Fitting an antibody to a charged patch on RDL1

A protein surface crowded with charges is awkward to bind. Lysine, arginine, glutamate and aspartate are comfortable in water, and a binder that covers them must replace the lost solvation while keeping like charges apart. This site on RDL1, a mitochondrial thiosulfate sulfurtransferase from Hanseniaspora, mixes all four with nonpolar side chains across helices and loops.

The target sequence is: MGSNPSSLKLHDFNSVNTIIASPDYPKNITLVDVREFSELQKSGKIPGAINVPFNSQPSAFKYDQATWEESFANVPKPALDQELVFYCAAGRRAKAAADVAAEAGYENLGVYTGSFTDWQNNKGKTEAV

The starting antibody Fv is: VH: EVQLLESGGDLIQPGGSLRLSCAASGVTISKNYFSWVRQAPGKGLEWVSIIYIIGLIDYADSVKGRFTISRDNSKNTLYLQMHSLRAEDTAVYYCARLNLLLDMDVWGKGTTVTVSS VL: DIVMTQSPSFLSASVGDRVTITCRASQGIDDELAWYQQKPGKAPKLLIQADLKLASGVPSRFSGSGSGTEFTLTISSLQPEDFATYYCQQEYGDSWTFGQGTKVEIK

Modelled complex:
Amino acid sequence: MGSNPSSLKLHDFNSVNTIIASPDYPKNITLVDVREFSELQKSGKIPGAINVPFNSQPSAFKYDQATWEESFANVPKPALDQELVFYCAAGRRAKAAADVAAEAGYENLGVYTGSFTDWQNNKGKTEAV
Amino acid sequence: EVQLLESGGDLIQPGGSLRLSCAASGVTISKNYFSWVRQAPGKGLEWVSIIYIIGLIDYADSVKGRFTISRDNSKNTLYLQMHSLRAEDTAVYYCARLNLLLDMDVWGKGTTVTVSS
Amino acid sequence: DIVMTQSPSFLSASVGDRVTITCRASQGIDDELAWYQQKPGKAPKLLIQADLKLASGVPSRFSGSGSGTEFTLTISSLQPEDFATYYCQQEYGDSWTFGQGTKVEIK
């Protein structure tokens, strides 16, 4: 299927900051940091985000359950109906990861296009890894 | 076998418009990432634009507002619509398919655009 | 934009030599760098992917290394078919940039 802009939400700093402040977070929305782990070690991450590195694991959201558990031992695979919001350093990998998740059957997808660079520029709260 | 063939390059005056085409075979345009990359005579490579599968688009700053990437799934063809052309847009224009890591793993042979008064 | 600076711009070497080309980024780009090879009159060809794996059909004498701001392409034993211009490209930012190129010629 080609582009489906109506099924993809675009987020900015304020909307992500609202997400992490919600009492339902992180159960209602999964933030997915698709940077490589070494990037998180240097900068931290948005609080509560899971790390699914895009360059080393580009097909992760297409994995079956067994492959996911082998690759991400302490990160439960999000259910297909879970809302996912992807971010990376500047947005490119996040857009690509959302494409992979859409192909895998995830229907509630968003991208934080400004990503961690925008988060840092707005002095967003970070969590050490 | 994935193959990409660009066409539509021409000699044009500054301020003119031109549309480049990239016909794809062995790959479905709507299920793949595509970019345009250009190379001025005797110069290096310059990325121009990408279209993602989901339909998001990024442009190089040098072409924003003047160039539009698009695709026609029924013709399996990628386009680059260029307006307000300048001498510095003179280049060979390549279309490229990107893999999952967003590296350009298949390239067309290029089409030449010359902007000269 | 992230500026990519290649060193050297031009390299003359003999068949069998170990060749190294360096690419420096103007800011940290972690591992988000690919290498391309371009022969005269031809389109570029992907050589080393952003995960440092060789692209399909690329000989094992090619390797990439580095992270952050400093990256190296190595040809362990230069062959006659390796005469080309080599480009690095960062894939980190929202505006992708290439290095200026390194032309490799045989002595």

H: and L: mark the antibody's heavy and light chains, each numbered sequentially, and residues without a prefix belong to the target. Every structure and effect described here comes from computation, with nothing measured at the bench. Each mutant is built on and compared with the template, the best design so far.

What does H:I54A do to binding? In CDR-H2, H:I54 rests against L8 and D99, and its backbone hydrogen bonds to D99. The prediction is no real effect, so the template stands. Alanine keeps the backbone bond but gives up the packing, and H:Y33 loses its hydrogen bond to D99. The isoleucine side chain apparently contributes little.

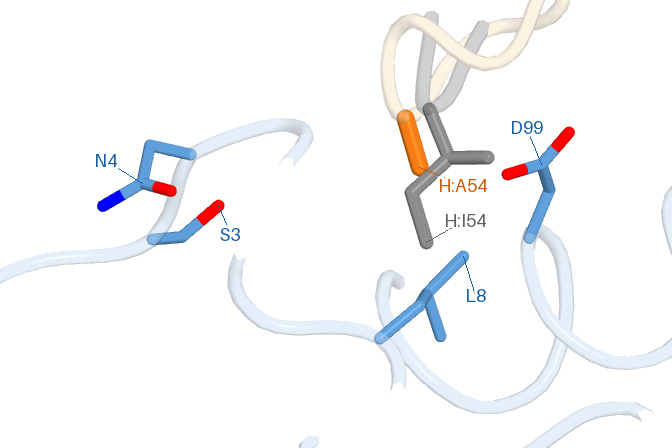
H:I54A near S3, N4, L8 and D99, with the old side chain in gray, the new one in orange and target residues in blue. These views use one predicted model apiece and draw its polar contacts as dashes; the text goes by what most predictions agree on, which may be fewer bonds.

Is H:Y33F a better binder, a worse one or equivalent? This CDR-H1 tyrosine lies against A96 and D99, hydrogen bonding to D99 and the backbone of A96. It is predicted to be equivalent and is not kept. Phenylalanine retains the packing without those bonds, suggesting that the hydroxyl only about repays the cost of leaving water.

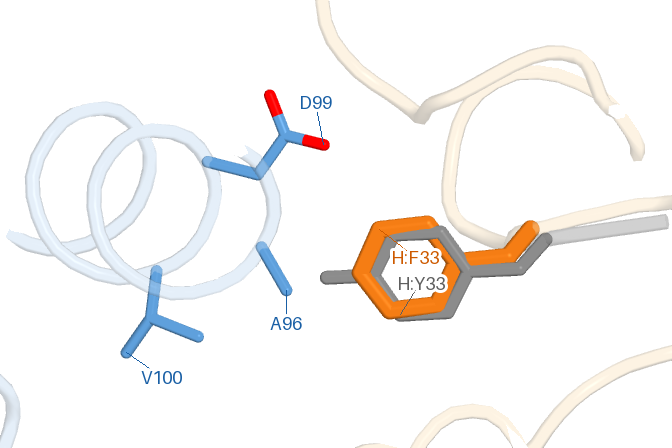
H:Y33F with A96, D99 and V100.

If we make L:Y92F, do we lose affinity? The tyrosine, in CDR-L3, touches A89. No, predicted affinity holds, and the template stays. Phenylalanine still meets A89, so the hydroxyl seems dispensable. Nearby, R92 trades its bonds to L:E32 and the L:E91 backbone for bonds to the backbones of L:G93 and L:D94.

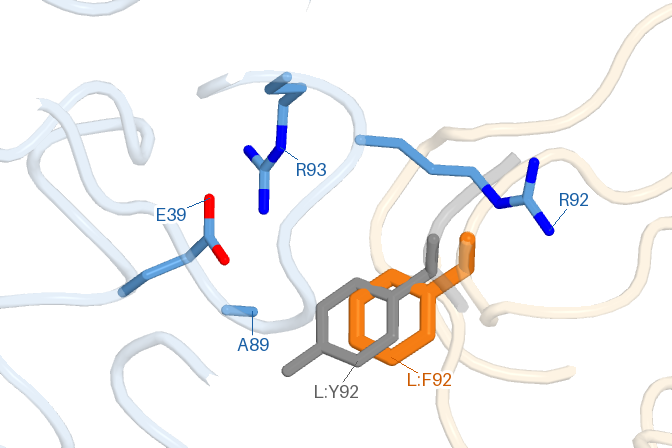
L:Y92F with E39, A89, R92 and R93.

Does H:Y33W impair binding? This replaces the same tyrosine that packs and hydrogen bonds at A96 and D99. No, predicted binding improves greatly, and this becomes the template. Tryptophan loses the bond to the A96 backbone but still covers both residues, hydrogen bonds to D99 and now reaches V100. R92 also exchanges its salt bridge with L:E32 for a bond to the L:G93 backbone. Since phenylalanine merely matched tyrosine, the larger ring's extra nonpolar contact is the likely benefit.

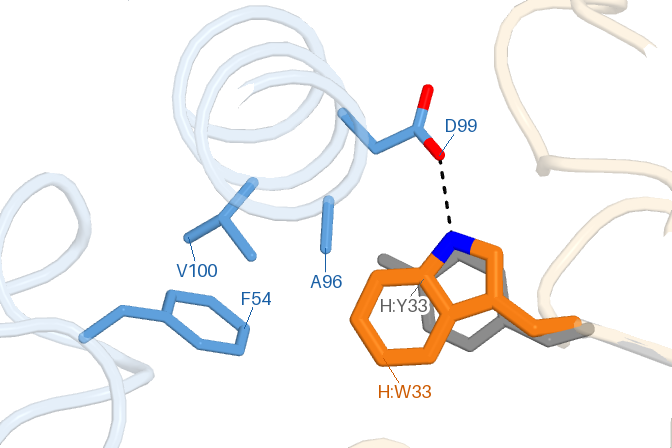
H:Y33W with F54, A96, D99 and V100.

Does H:I54T compromise binding relative to the new template? The isoleucine still contacts L8 and D99. No, it matches the template in the model and is set aside. Threonine adds a side-chain hydrogen bond to D99 but leaves L8, perhaps an even trade.

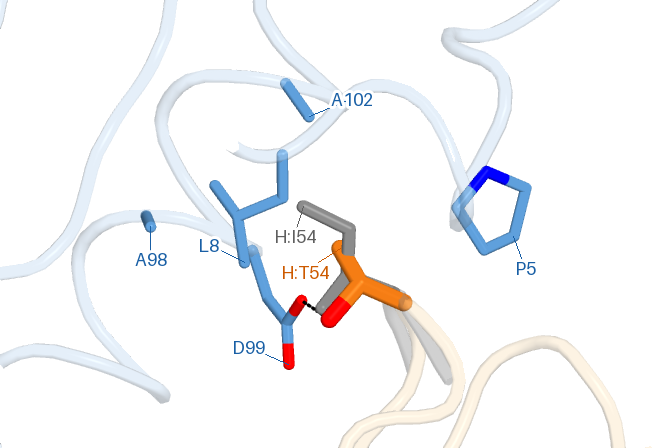
H:I54T with P5, L8, A98, D99 and A102.

How does L:Y92N+L:G93S affect binding? The tyrosine sits on A89, and the glycine backbone bonds to R92. No appreciable effect is predicted, and neither replacement is kept. Both new residues only graze the target. R92 leaves H:L102 to lie against H:W47 and form a salt bridge with H:D58, while L:E32 approaches the like-charged E36. The flexible arginine may offset the losses by finding other partners.

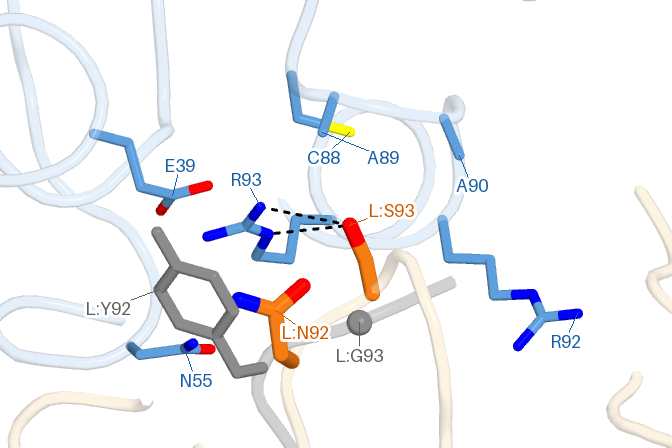
L:Y92N+L:G93S with E39, N55, A89, A90, R92 and R93, the old binder superimposed on the new pose.

Where does H:I54L land: better, worse or equivalent? Again the outgoing isoleucine touches L8 and D99, with a backbone bond to the latter. The mutant is predicted to be a far better binder and becomes the template. Leucine preserves those contacts and adds A102. It branches one carbon farther from the backbone than isoleucine, which probably lets it fill space that isoleucine, alanine and threonine leave open.

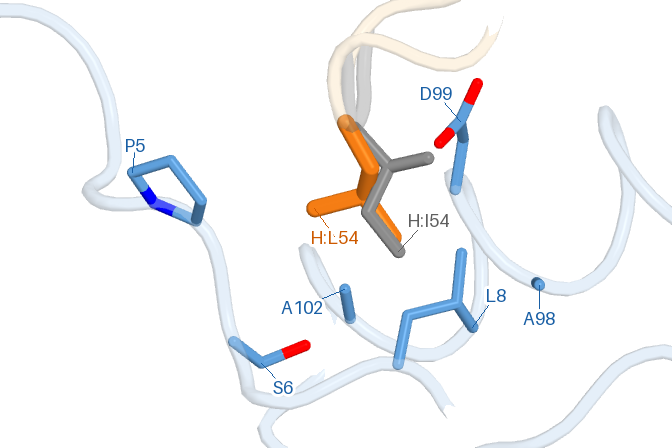
H:I54L with P5, S6, L8, A98, D99 and A102.

Do we give up affinity with H:N99G+L:D30Y? H:N99, in CDR-H3, has no persistent target contact. L:D30, in CDR-L1, hydrogen bonds to S38 and pairs with K42, but also presses against the like-charged E39. No, we gain predicted affinity, and both replacements enter the template. Tyrosine lies against E39 and K42, the glycine makes no lasting contact, and L:E32 stops packing on R93. Relieving repulsion may outweigh the lost polar bonds, or glycine may help the loop settle. Neither replacement is tested alone, so the credit cannot be assigned.

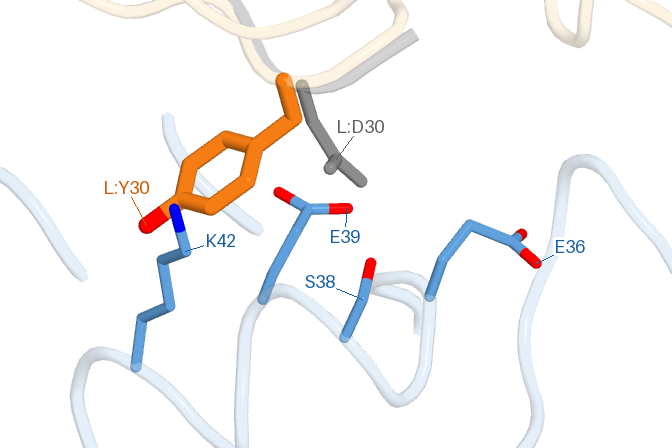
The L:D30Y replacement with E36, S38, E39 and K42.

Does H:I53L weaken binding? This CDR-H2 isoleucine leans on D99 and bonds to it through the backbone. No, modelled binding is left intact, and the template is unchanged. Leucine keeps both interactions and also touches E103, a charged neighbor that probably offers a greasy side chain little.

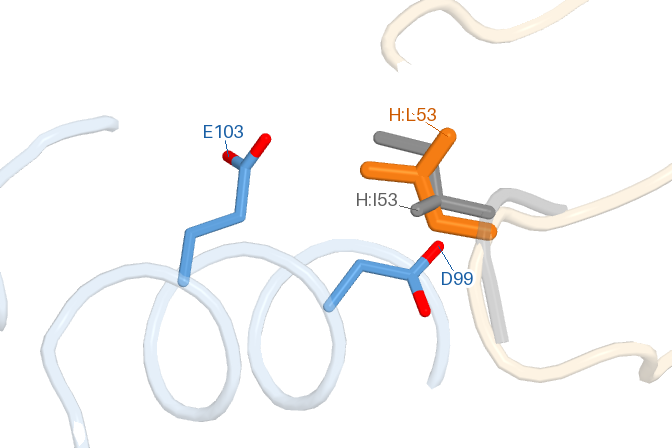
H:I53L with D99 and E103.

Does H:Y52N set binding back from the template? The CDR-H2 tyrosine lies across K95 and A96. Yes, predicted binding is severely compromised, and the mutant is dropped. The model cannot place the antibody confidently, so there are no new contacts to read. Plausibly, a short amide cannot replace a ring covering the lysine's hydrocarbon stem.

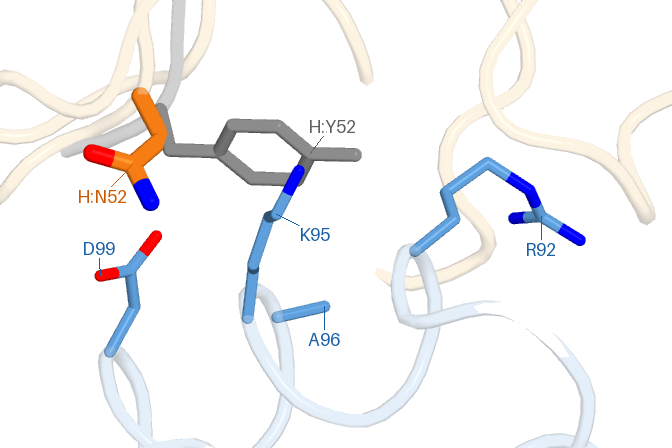
H:Y52N with R92, K95, A96 and D99.

And L:A50N, what does it do to binding? This CDR-L2 alanine has no stable contact with the target. Essentially nothing, by prediction, so alanine stays. Asparagine does not engage the target either.

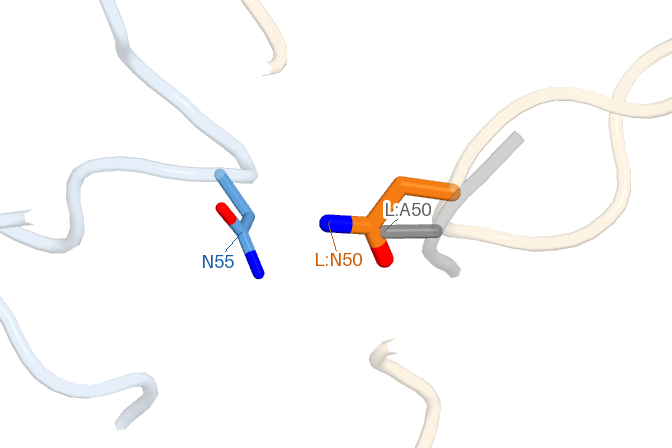
L:A50N with N55.

Is H:L54V better, worse or equivalent? The leucine spans L8, D99 and A102. It is a worse binder in the model, and leucine is retained. Valine keeps L8, D99 and the backbone bond but falls short of A102. Of the residues tried here only leucine packs on A102, supporting the idea that reach matters.

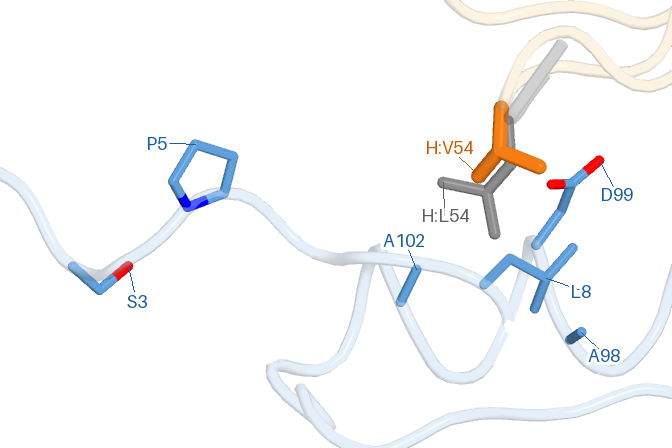
H:L54V with S3, P5, L8, A98, D99 and A102.

Would H:L56M cost affinity? This CDR-H2 leucine nestles against L8, L10 and K95. No, predicted affinity is maintained, and the template carries on. Methionine swaps L10 for V111, while H:Y52 loses touch with A96. Either nonpolar side chain seems to serve.

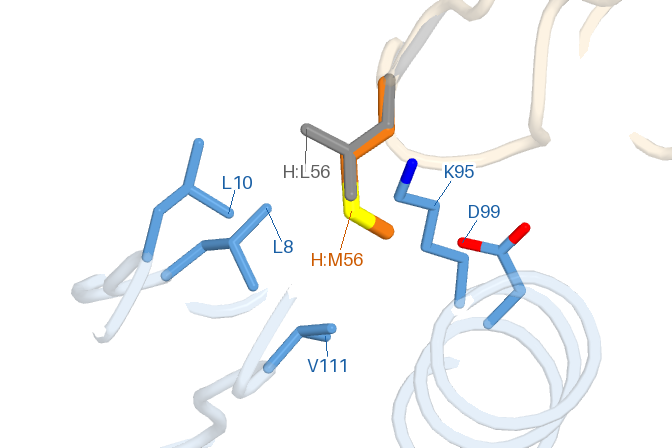
H:L56M with L8, L10, K95, D99 and V111.

Is binding impaired by H:Y52Q? The tyrosine again starts out on K95 and A96. Yes, predicted binding is badly impaired, and tyrosine stays. Glutamine hardly meets K95. H:W33 shifts onto K95, losing its packing on D99 and V100, and the H:I53 backbone lets go of D99. New light-chain contacts with A89 and R93 do not compensate. The ring may therefore hold its neighbors in position as well as make contacts of its own.

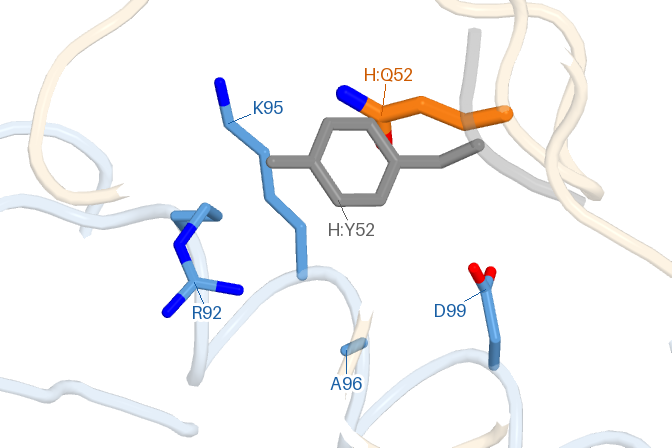
H:Y52Q with R92, K95, A96 and D99.

The best design carries H:Y33W+H:I54L+H:N99G+L:D30Y. It has a confidently modelled interface and is predicted to bind far better than the start.

Its sequence is: VH: EVQLLESGGDLIQPGGSLRLSCAASGVTISKNWFSWVRQAPGKGLEWVSIIYILGLIDYADSVKGRFTISRDNSKNTLYLQMHSLRAEDTAVYYCARLGLLLDMDVWGKGTTVTVSS VL: DIVMTQSPSFLSASVGDRVTITCRASQGIYDELAWYQQKPGKAPKLLIQADLKLASGVPSRFSGSGSGTEFTLTISSLQPEDFATYYCQQEYGDSWTFGQGTKVEIK

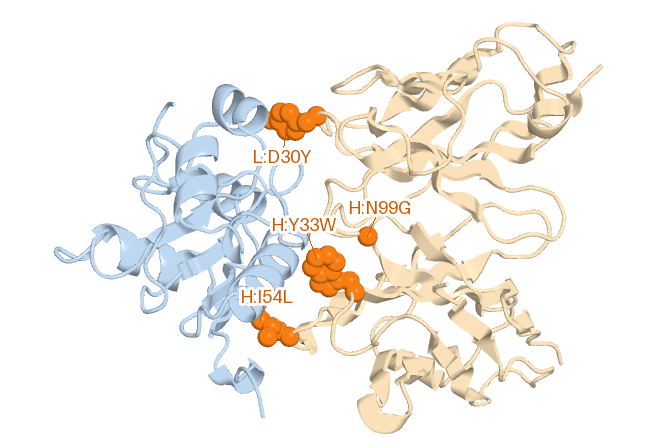
The final complex, with the target in pale blue, the binder in pale orange and side chains that differ from the start as orange spheres.

The predictions favor large, well-fitted side chains along the target helix from K95 to A102: tryptophan at H:33 reaching V100, tyrosine at H:52 over K95 and A96, and leucine at H:54 bridging L8 and A102. Around them, the backbones of H:I53 and H:L54 hydrogen bond to D99, H:D58 pairs with K95, and H:56 accepts leucine or methionine. H:L102 and L:W96 cover R92 and L:E32 pairs with R93, though these positions are untested. A neutral ring at L:30 beside E39 is favored, at least together with glycine at H:99, while L:50, L:92 and L:93 tolerate the replacements tried. What the predictions argue against is shortening the leucine at H:54 and, above all, trading the ring at H:52 for a polar amide.